The target is the CATRA-Associated Small Protein domain-containing protein from Micromonosporaceae.

Target sequence: MTTAREIIFRAVAEETDLLLSRVETWQLPPDRWPAVDAALAEVAGAMAAGDAAALRSAAALLESTGPGRITRLGAEPPQGPPPPIRDRIVRIAHRRSEPPPPSPESESDGND

Starting minibinder sequence: QDIEKRFRILIIRFRQFLRFWYRIIKQLIKELKKKKKDKKKDEEKKEIIKEIIKFYLDGIAELLKMLKEALEDKKKKKKDDDDRDLDDYLDA

Backbone model:
């Protein structure tokens, strides 16, 4: 019962999971983390939609927010992902690997 | 800089396509091992392969569009400056 869309999405999602693992190890100045979080939101949305092309684009955007070449002259020291961002990374990774539970949320007001 | 961000994304997209091919083939082999050989399954496999090829080609088209836009941005810079030569950007 597996379709081409499922095969393609799974492949893109597995690559994205590897990227998410690397994001957890990033060291960035604090003012760079909001851009990372915005890209993570794009990843989460594409994962929820099952949209492989969107996920591919969001993953490239996310990777582009990572450590640059030269930031040794920064005023603030680099740091790892702030806790809200780390929590988002974990949720994205767990959502993909878990089958959907029996949903009591058949009538969700917020669609996220 | 904006041009550097575009090239960084372009390189990342190229690396994605190399990794996508490997992972898509791995998943396809896994699916082929699970399915019986019959006429309906053969037609289903052909459609799956066509969709994977389309996805790959669509990705290449996006790469080419990104490259075209980067080159057009270089032309816009040249129009604003007296320097019309792309050789300042290229070593060769």
């Amino acid at each position: 019962m597996t379709t081409a869309r499922e095969i393609i999405f799974r492949a893109v999602a597995e690559e994205t999971d590897l990227l998410l693992s690397r994001v957890e190890t990033w060291q960035l100045p604090p003012d760079r983390w909001p851009a990372v979080d915005a890209a993570l939101a794009e990843v989460a949305g594409a994962m929820a939609a099952g949209d492989a092309a969107a996920l591919r684009s969001a993953a490239a955007l996310l990777e582009s927010t990572g450590p640059g070449r030269i930031t040794r002259l920064g005023a603030e020291p680099p740091q790892g992902p702030p806790p809200p961002i780390r929590d988002r990374i974990v949720r994205i990774a767990h959502r993909r690997s878990e089958p959907p539970p029996p949903s009591p949320e058949s009538e969700s007001d917020g669609n996220d | 800089q904006d041009i550097e961000k575009r090239f960084r994304i372009l390189i990342i997209r190229f690396r994605q396509f190399l990794r996508f091919w490997y992972r898509i083939i791995k998943q396809l082999i896994k699916e082929l091992k699970k399915k019986k050989k019959d006429k309906k399954k053969d037609e289903e496999k052909k459609e799956i392969i066509k969709e994977i090829i389309k996805f790959y080609l669509d990705g290449i088209a996006e790469l080419l569009k990104m490259l075209k836009e980067a080159l057009e941005d270089k032309k816009k810079k040249k129009k604003d400056d007296d320097d019309r030569d792309l050789d300042d950007y290229l070593d060769a």

All structures and binding effects described here are predicted, not measured.

In the binder, R13→W/I48→Y/F55→E is predicted to weaken binding relative to the starting design, which remains the incumbent. The variant cannot be placed reliably on the target. Binder F55 originally lies against target I8, V12, A52, A53 and R56, a largely nonpolar patch that probably suits glutamate poorly, although the bulky replacements at 13 and 48 may also contribute.

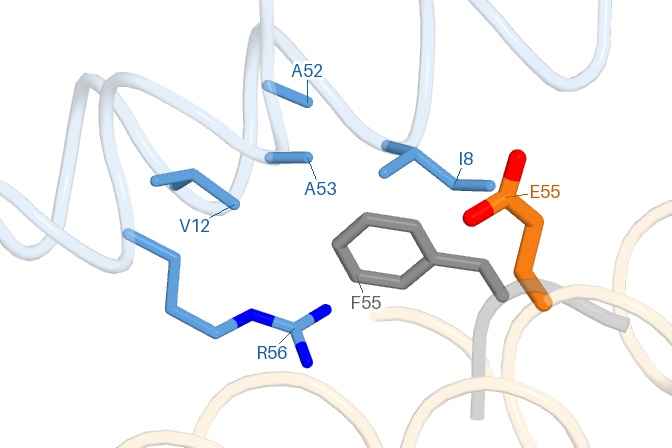
Binder F55→E beside target I8, V12, A52, A53 and R56, with the old side chain gray, the new one orange and target residues blue. In every panel, a dashed line is a polar contact in that particular model; only those that persist from model to model count as bonds in the text.

Given R23→L/I52→D/G59→Y, the design is expected to fall short of the incumbent in binding. Its placement is uncertain, but leucine cannot keep the salt bridge from binder R23 to target E14. Aspartate also brings a charge where binder I52 meets the hydrophobic target I8, and tyrosine may crowd target R56.

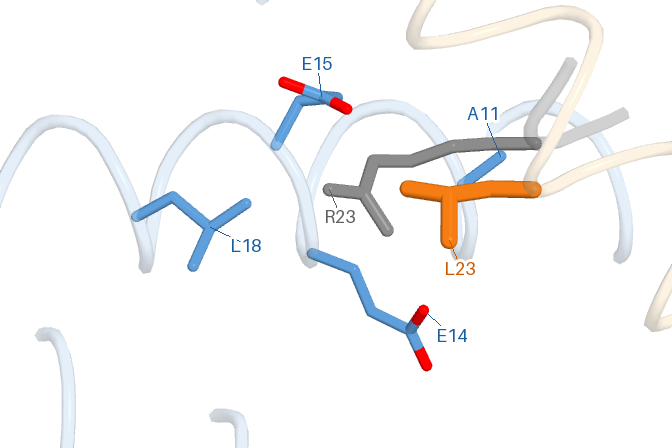
Binder R23→L with target A11, E14, E15 and L18.

The R13→E/F55→L design, modelled with the target, appears to be a weaker binder and has no dependable pose. Glutamate should relieve the repulsion between binder R13 and target R56. Any such benefit may be outweighed by losing the broad ring of binder F55 or disturbing the contact of R13 with target A60.

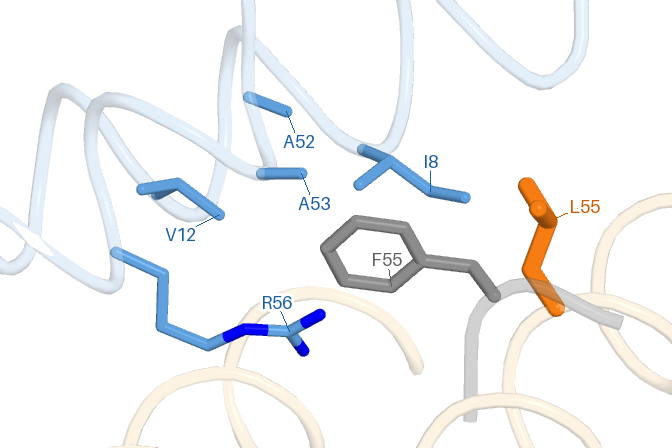
Binder F55→L with target I8, V12, A52, A53 and R56.

The next design carries I12→N/I48→G/G59→K, which is predicted to hurt binding. No clear binding geometry emerges. In the incumbent, binder I12 rests on target A60, E63 and S64, and binder I48 on target A4 and I7. Polar asparagine and side-chain-free glycine plausibly give up much of this packing.

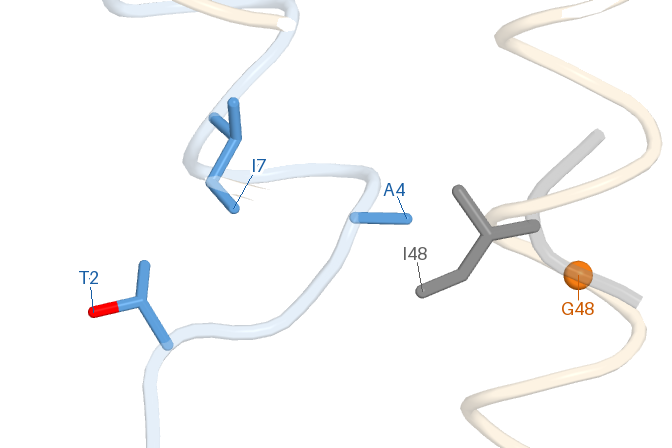
Binder I48→G near target T2, A4 and I7.

With I12→F/I48→Y/G59→Q, computed binding deteriorates versus the incumbent. The same isoleucines now become larger, and the complex is again poorly defined. Aromatic rings may not fit where the branched side chains sit, but their effect cannot be separated from that of glutamine near target R56.

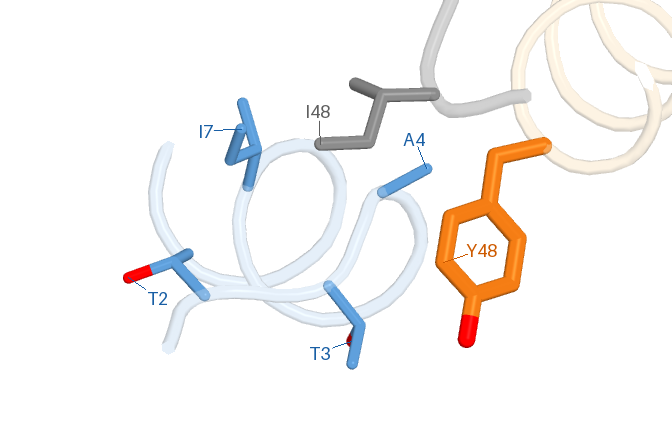
Binder I48→Y near target T2, T3, A4 and I7.

The K5→R/I52→Q/F55→M design has a looser predicted grip than the incumbent, and its position on the target is uncertain. Binder K5 has no consistent partner, whereas I52 and F55 both cover target I8. A polar amide and a ringless methionine probably shield that hydrophobic residue less well.

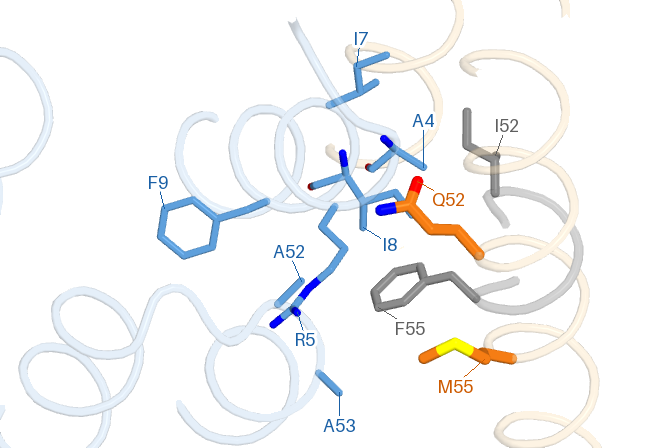
Binder F55→M/I52→Q, laid onto the earlier design's pose, with target A4, I7, I8, A52 and A53.

Q16→V/F20→M greatly strengthens predicted binding, and this design becomes the incumbent. Binder Q16 hydrogen-bonds to the backbone of target R56, whereas V16 instead sits against target A60 and E63. Binder M20 retains the phenylalanine's partners, target V12, E15 and R56. Elsewhere, binder I24 reaches target I8, and target I7 gains contact with binder Q27 while losing binder I48. A compact valine and a flexible methionine may let the first helix settle more closely, though neither can be credited alone.

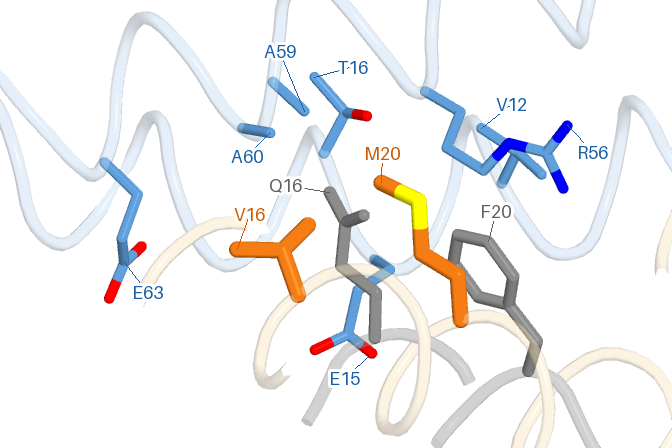
Binder Q16→V/F20→M with target V12, E15, R56, A60 and E63.

Given R13→V/M20→F, the design is expected to bind far less well than the new incumbent. Binder V13 still meets target A60, and F20 keeps the methionine's partners while adding target A59. Binder E62 even gains polar bonds to target R56 and S57, so the contacts do not explain the loss. The result is consistent with a preference for methionine at 20, but removal of R13 may also matter.

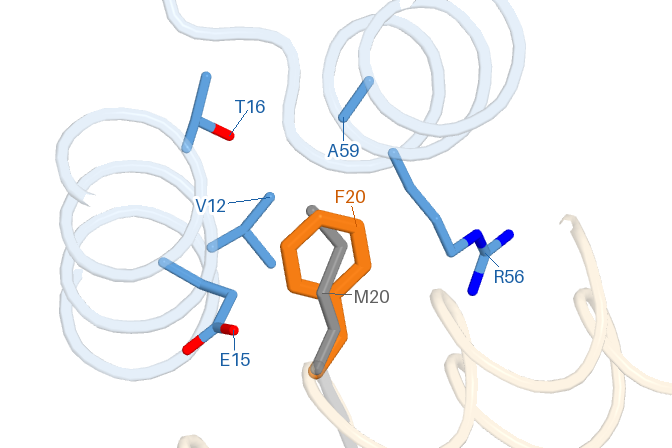
Binder M20→F with target V12, E15, T16, R56 and A59.

Modelled in complex, the R8→H/K46→R design seems to bind about as well as the incumbent, which is retained. Histidine replaces the like-charge encounter between binder R8 and target R69 with a packing contact, while binder position 46 has no lasting contact in either form. That repulsion apparently costs little.

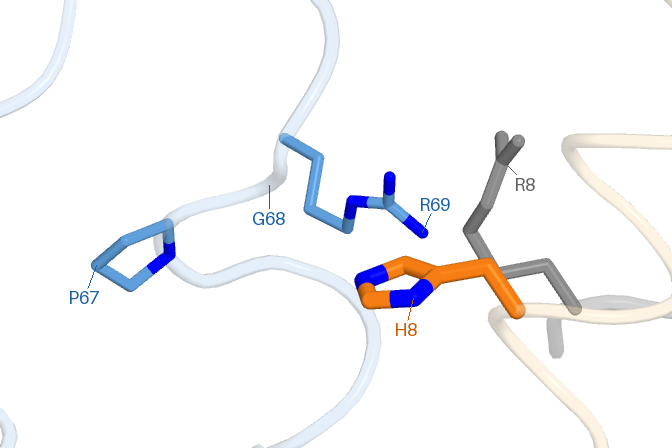
Binder R8→H beside target P67, G68 and R69.

The combination R8→H/I12→A/R13→M is predicted to hurt binding. Binder H8 only grazes target R69, A12 still meets target E63 and S64, and M13 still meets target A60. Because H8 is tolerated in the preceding design, the smaller side chain at 12 or the loss of arginine at 13 is the likelier cause. New contacts from binder V16 and F17 to target A59 and A60, respectively, do not compensate.

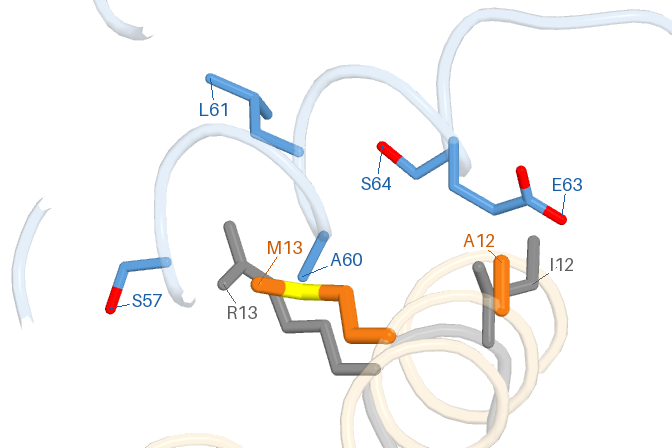
Binder I12→A/R13→M with target S57, A60, L61, E63 and S64.

With R23→K/K35→H/G59→Q, modelled binding declines relative to the incumbent. Binder R23 forms salt bridges with target E14 and E15, but lysine, lacking the broad guanidinium group, keeps only the one to E15. Binder H35 gains contact with target M1, and binder Q59 hydrogen-bonds to target R56. Meanwhile, binder F55 loses target V12 and its backbone hydrogen bond to target R56. The central losses plausibly outweigh the additions.

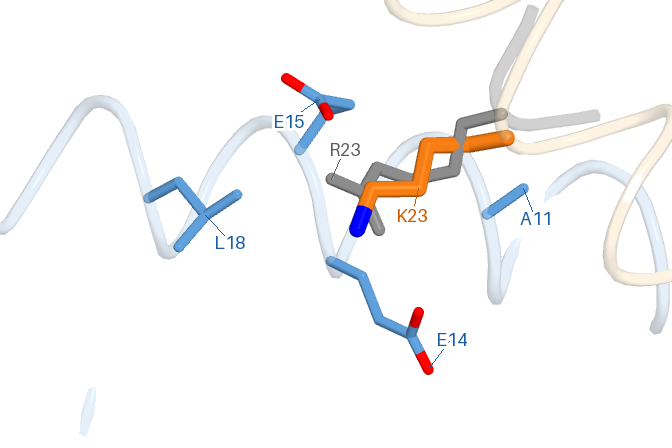
Binder R23→K with target A11, E14, E15 and L18.

The I12→Q/F17→E design's predicted hold on the target is far looser than the incumbent's, with no trustworthy pose. Binder I12 normally lies against target E63 and S64, and binder F17 against target R56. Although glutamate could pair with that arginine, nonpolar packing at one or both binder positions seems more valuable.

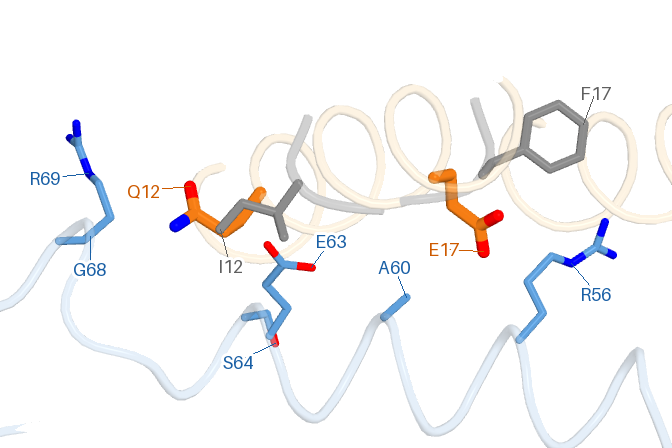
Binder I12→Q/F17→E with target R56, A60, E63 and S64.

R19→Y/E31→S/I48→M greatly weakens predicted binding and leaves the arrangement of the complex uncertain. The mutations remove the charges that pair binder R19 with target E15 and E63, and binder E31 with target R10. Losing these salt bridges is a reasonable explanation, although methionine may also fit differently against target A4.

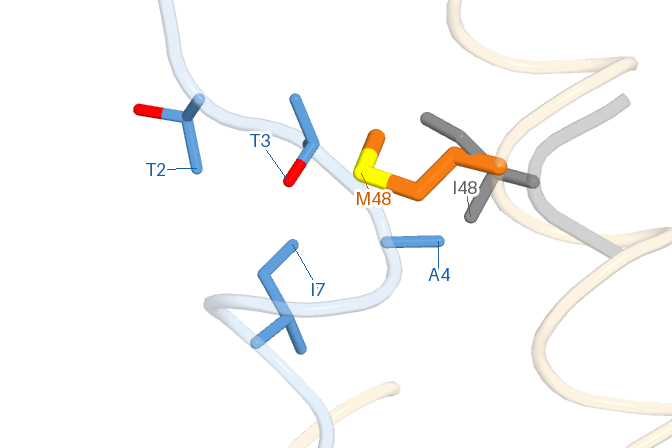
Binder I48→M near target T2, T3, A4 and I7.

Given K5→D/I9→D/D88→G, the design is expected to surpass the incumbent in binding, and all three mutations are carried forward. Binder I9 only brushes target S64, whereas D9 hydrogen-bonds to it. Binder D5 comes into marginal contact with target I70 and R72, and binder position 88 has no regular partner before or after. Binder R8, R13 and V16 gain packing against target I70, L61 and A59, respectively. Acidic residues early in the first helix probably complement the target stretch bearing R69 and R72.

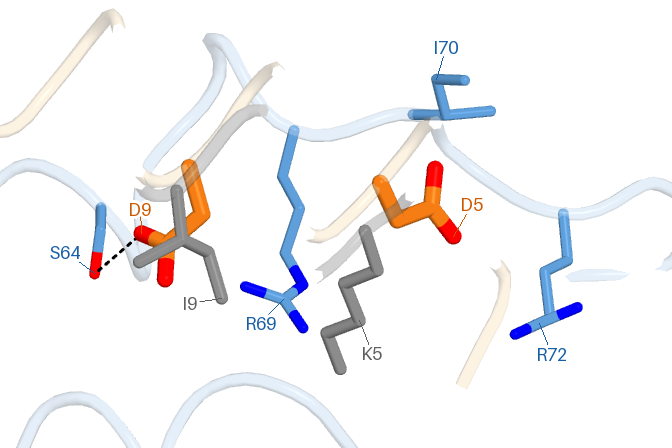
Binder K5→D/I9→D with target S64, R69, I70 and R72.

The R8→L/L28→W/E31→H design appears in the model to bind about equally well, so the incumbent stays. Binder position 8 shifts from target I70 to R69, which also gains a salt bridge from binder D5. Binder W28, like the leucine, scarcely reaches target I7, and binder H31 keeps target I7 while losing T2. These peripheral positions seem tolerant, unless opposing effects cancel.

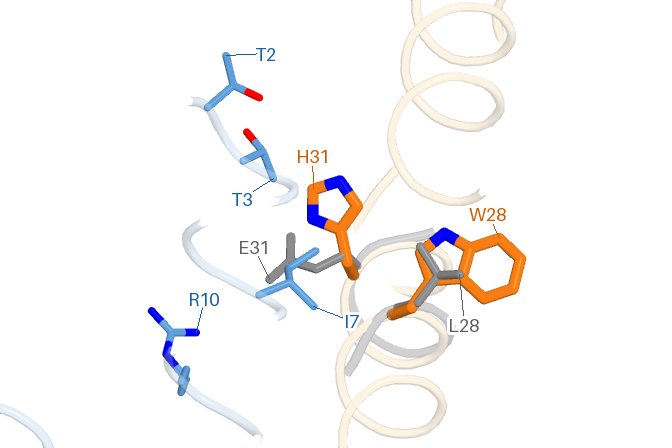
Binder L28→W/E31→H with target T2, T3, I7 and R10.

Next comes D5→T/F17→A/A92→V, which is predicted to hurt binding severely. Binder F17 covers target R56 and A60, but alanine hardly reaches R56. Target S57, A59 and L61 also lose contacts, despite a new salt bridge from binder D9 to target R69. Binder T5 only skims target R69, and binder V92 has no stable contact. Lost bulk at 17 is a likely cause, possibly compounded by the lost charge at 5.

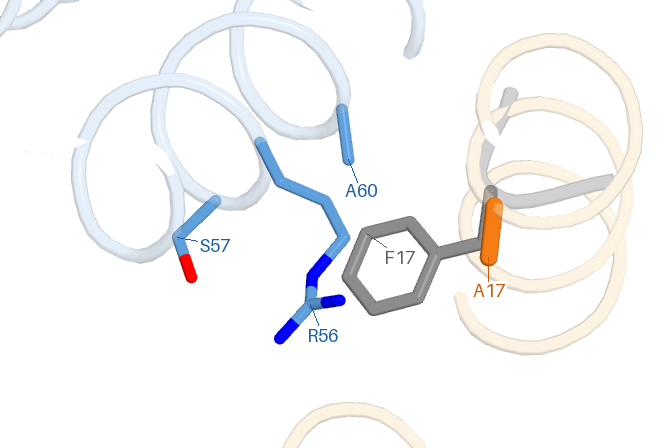
Binder F17→A with target R56, S57 and A60.

With F55→E/E62→D, computed binding deteriorates versus the incumbent. Binder E55 retains only target I8 from the patch that the ring covers, and the shorter binder D62 loses the hydrogen bond to target S57. Packing by binder R8, R13 and F17 also diminishes. As in the earlier design carrying F55→E, a carboxylate at 55 seems a poor match for this surface.

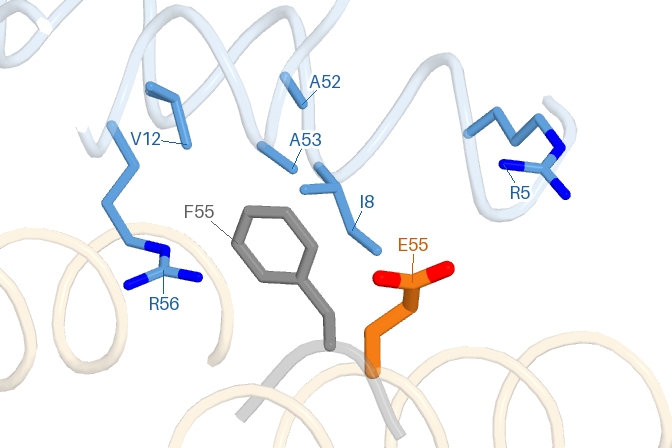
Binder F55→E with target R5, I8, V12, A52, A53 and R56.

The F17→I/I24→T/K45→I design has a tighter predicted grip than the incumbent and replaces it. Binder I17 keeps target R56 but not A60, suggesting that a sizeable aliphatic side chain suffices there. Binder T24 keeps target I8 but not A11, binder V16 loses target A59, and binder position 45 remains without a steady partner. Salt bridges form from binder D9 to target R69 and from binder E62 to target R56. These may help, but each also appears in a design predicted to bind worse, so the source of the gain is unresolved.

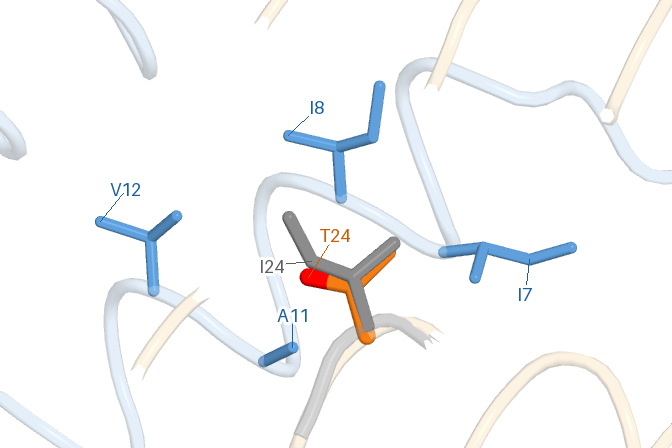
Binder I24→T with target I7, I8, A11 and V12.

The F17→I/I24→T/K45→I design is the best overall and is predicted to bind far better than the start. In all, it carries K5→D/I9→D/Q16→V/F17→I/F20→M/I24→T/K45→I/D88→G.

Final sequence: QDIEDRFRDLIIRFRVILRMWYRTIKQLIKELKKKKKDKKKDEEIKEIIKEIIKFYLDGIAELLKMLKEALEDKKKKKKDDDDRDLDGYLDA

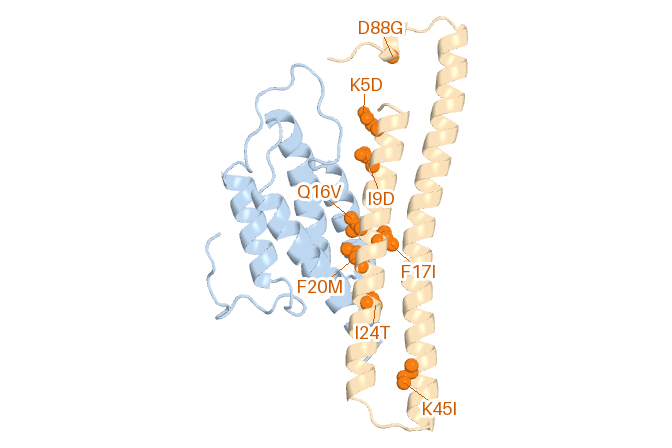
The final complex, with the target pale blue, the binder pale orange and side chains that differ from the start as orange spheres.

The predictions favor a binder with a nonpolar core laid across the target's helices. On the binder's first helix, this means isoleucine at 12 and compact valine at 16 over the target's A60, E63 and S64 region, a substantial hydrophobic residue at 17 against target R56, and flexible methionine at 20 between target V12, E15 and R56. On the second helix, I48 and I52 cover target A4 and I8, while aromatic F55 spans target I8, V12, A52, A53 and R56.

Around this core, the favored designs carry complementary charges. Binder R19 and R23 face the target's E14, E15 and E63, binder D9 lies by target S64 and R69, and binder E62 by target R56 and S57. Binder positions 8, 28 and 31 appear more permissive. The predictions disfavor designs that shrink 12 or 17 to alanine, put polar residues at 12, 17, 52 or 55, enlarge G59, or replace R13, R19, R23, I48 or F55. Because every design combines mutations, each of these single-position preferences remains an inference.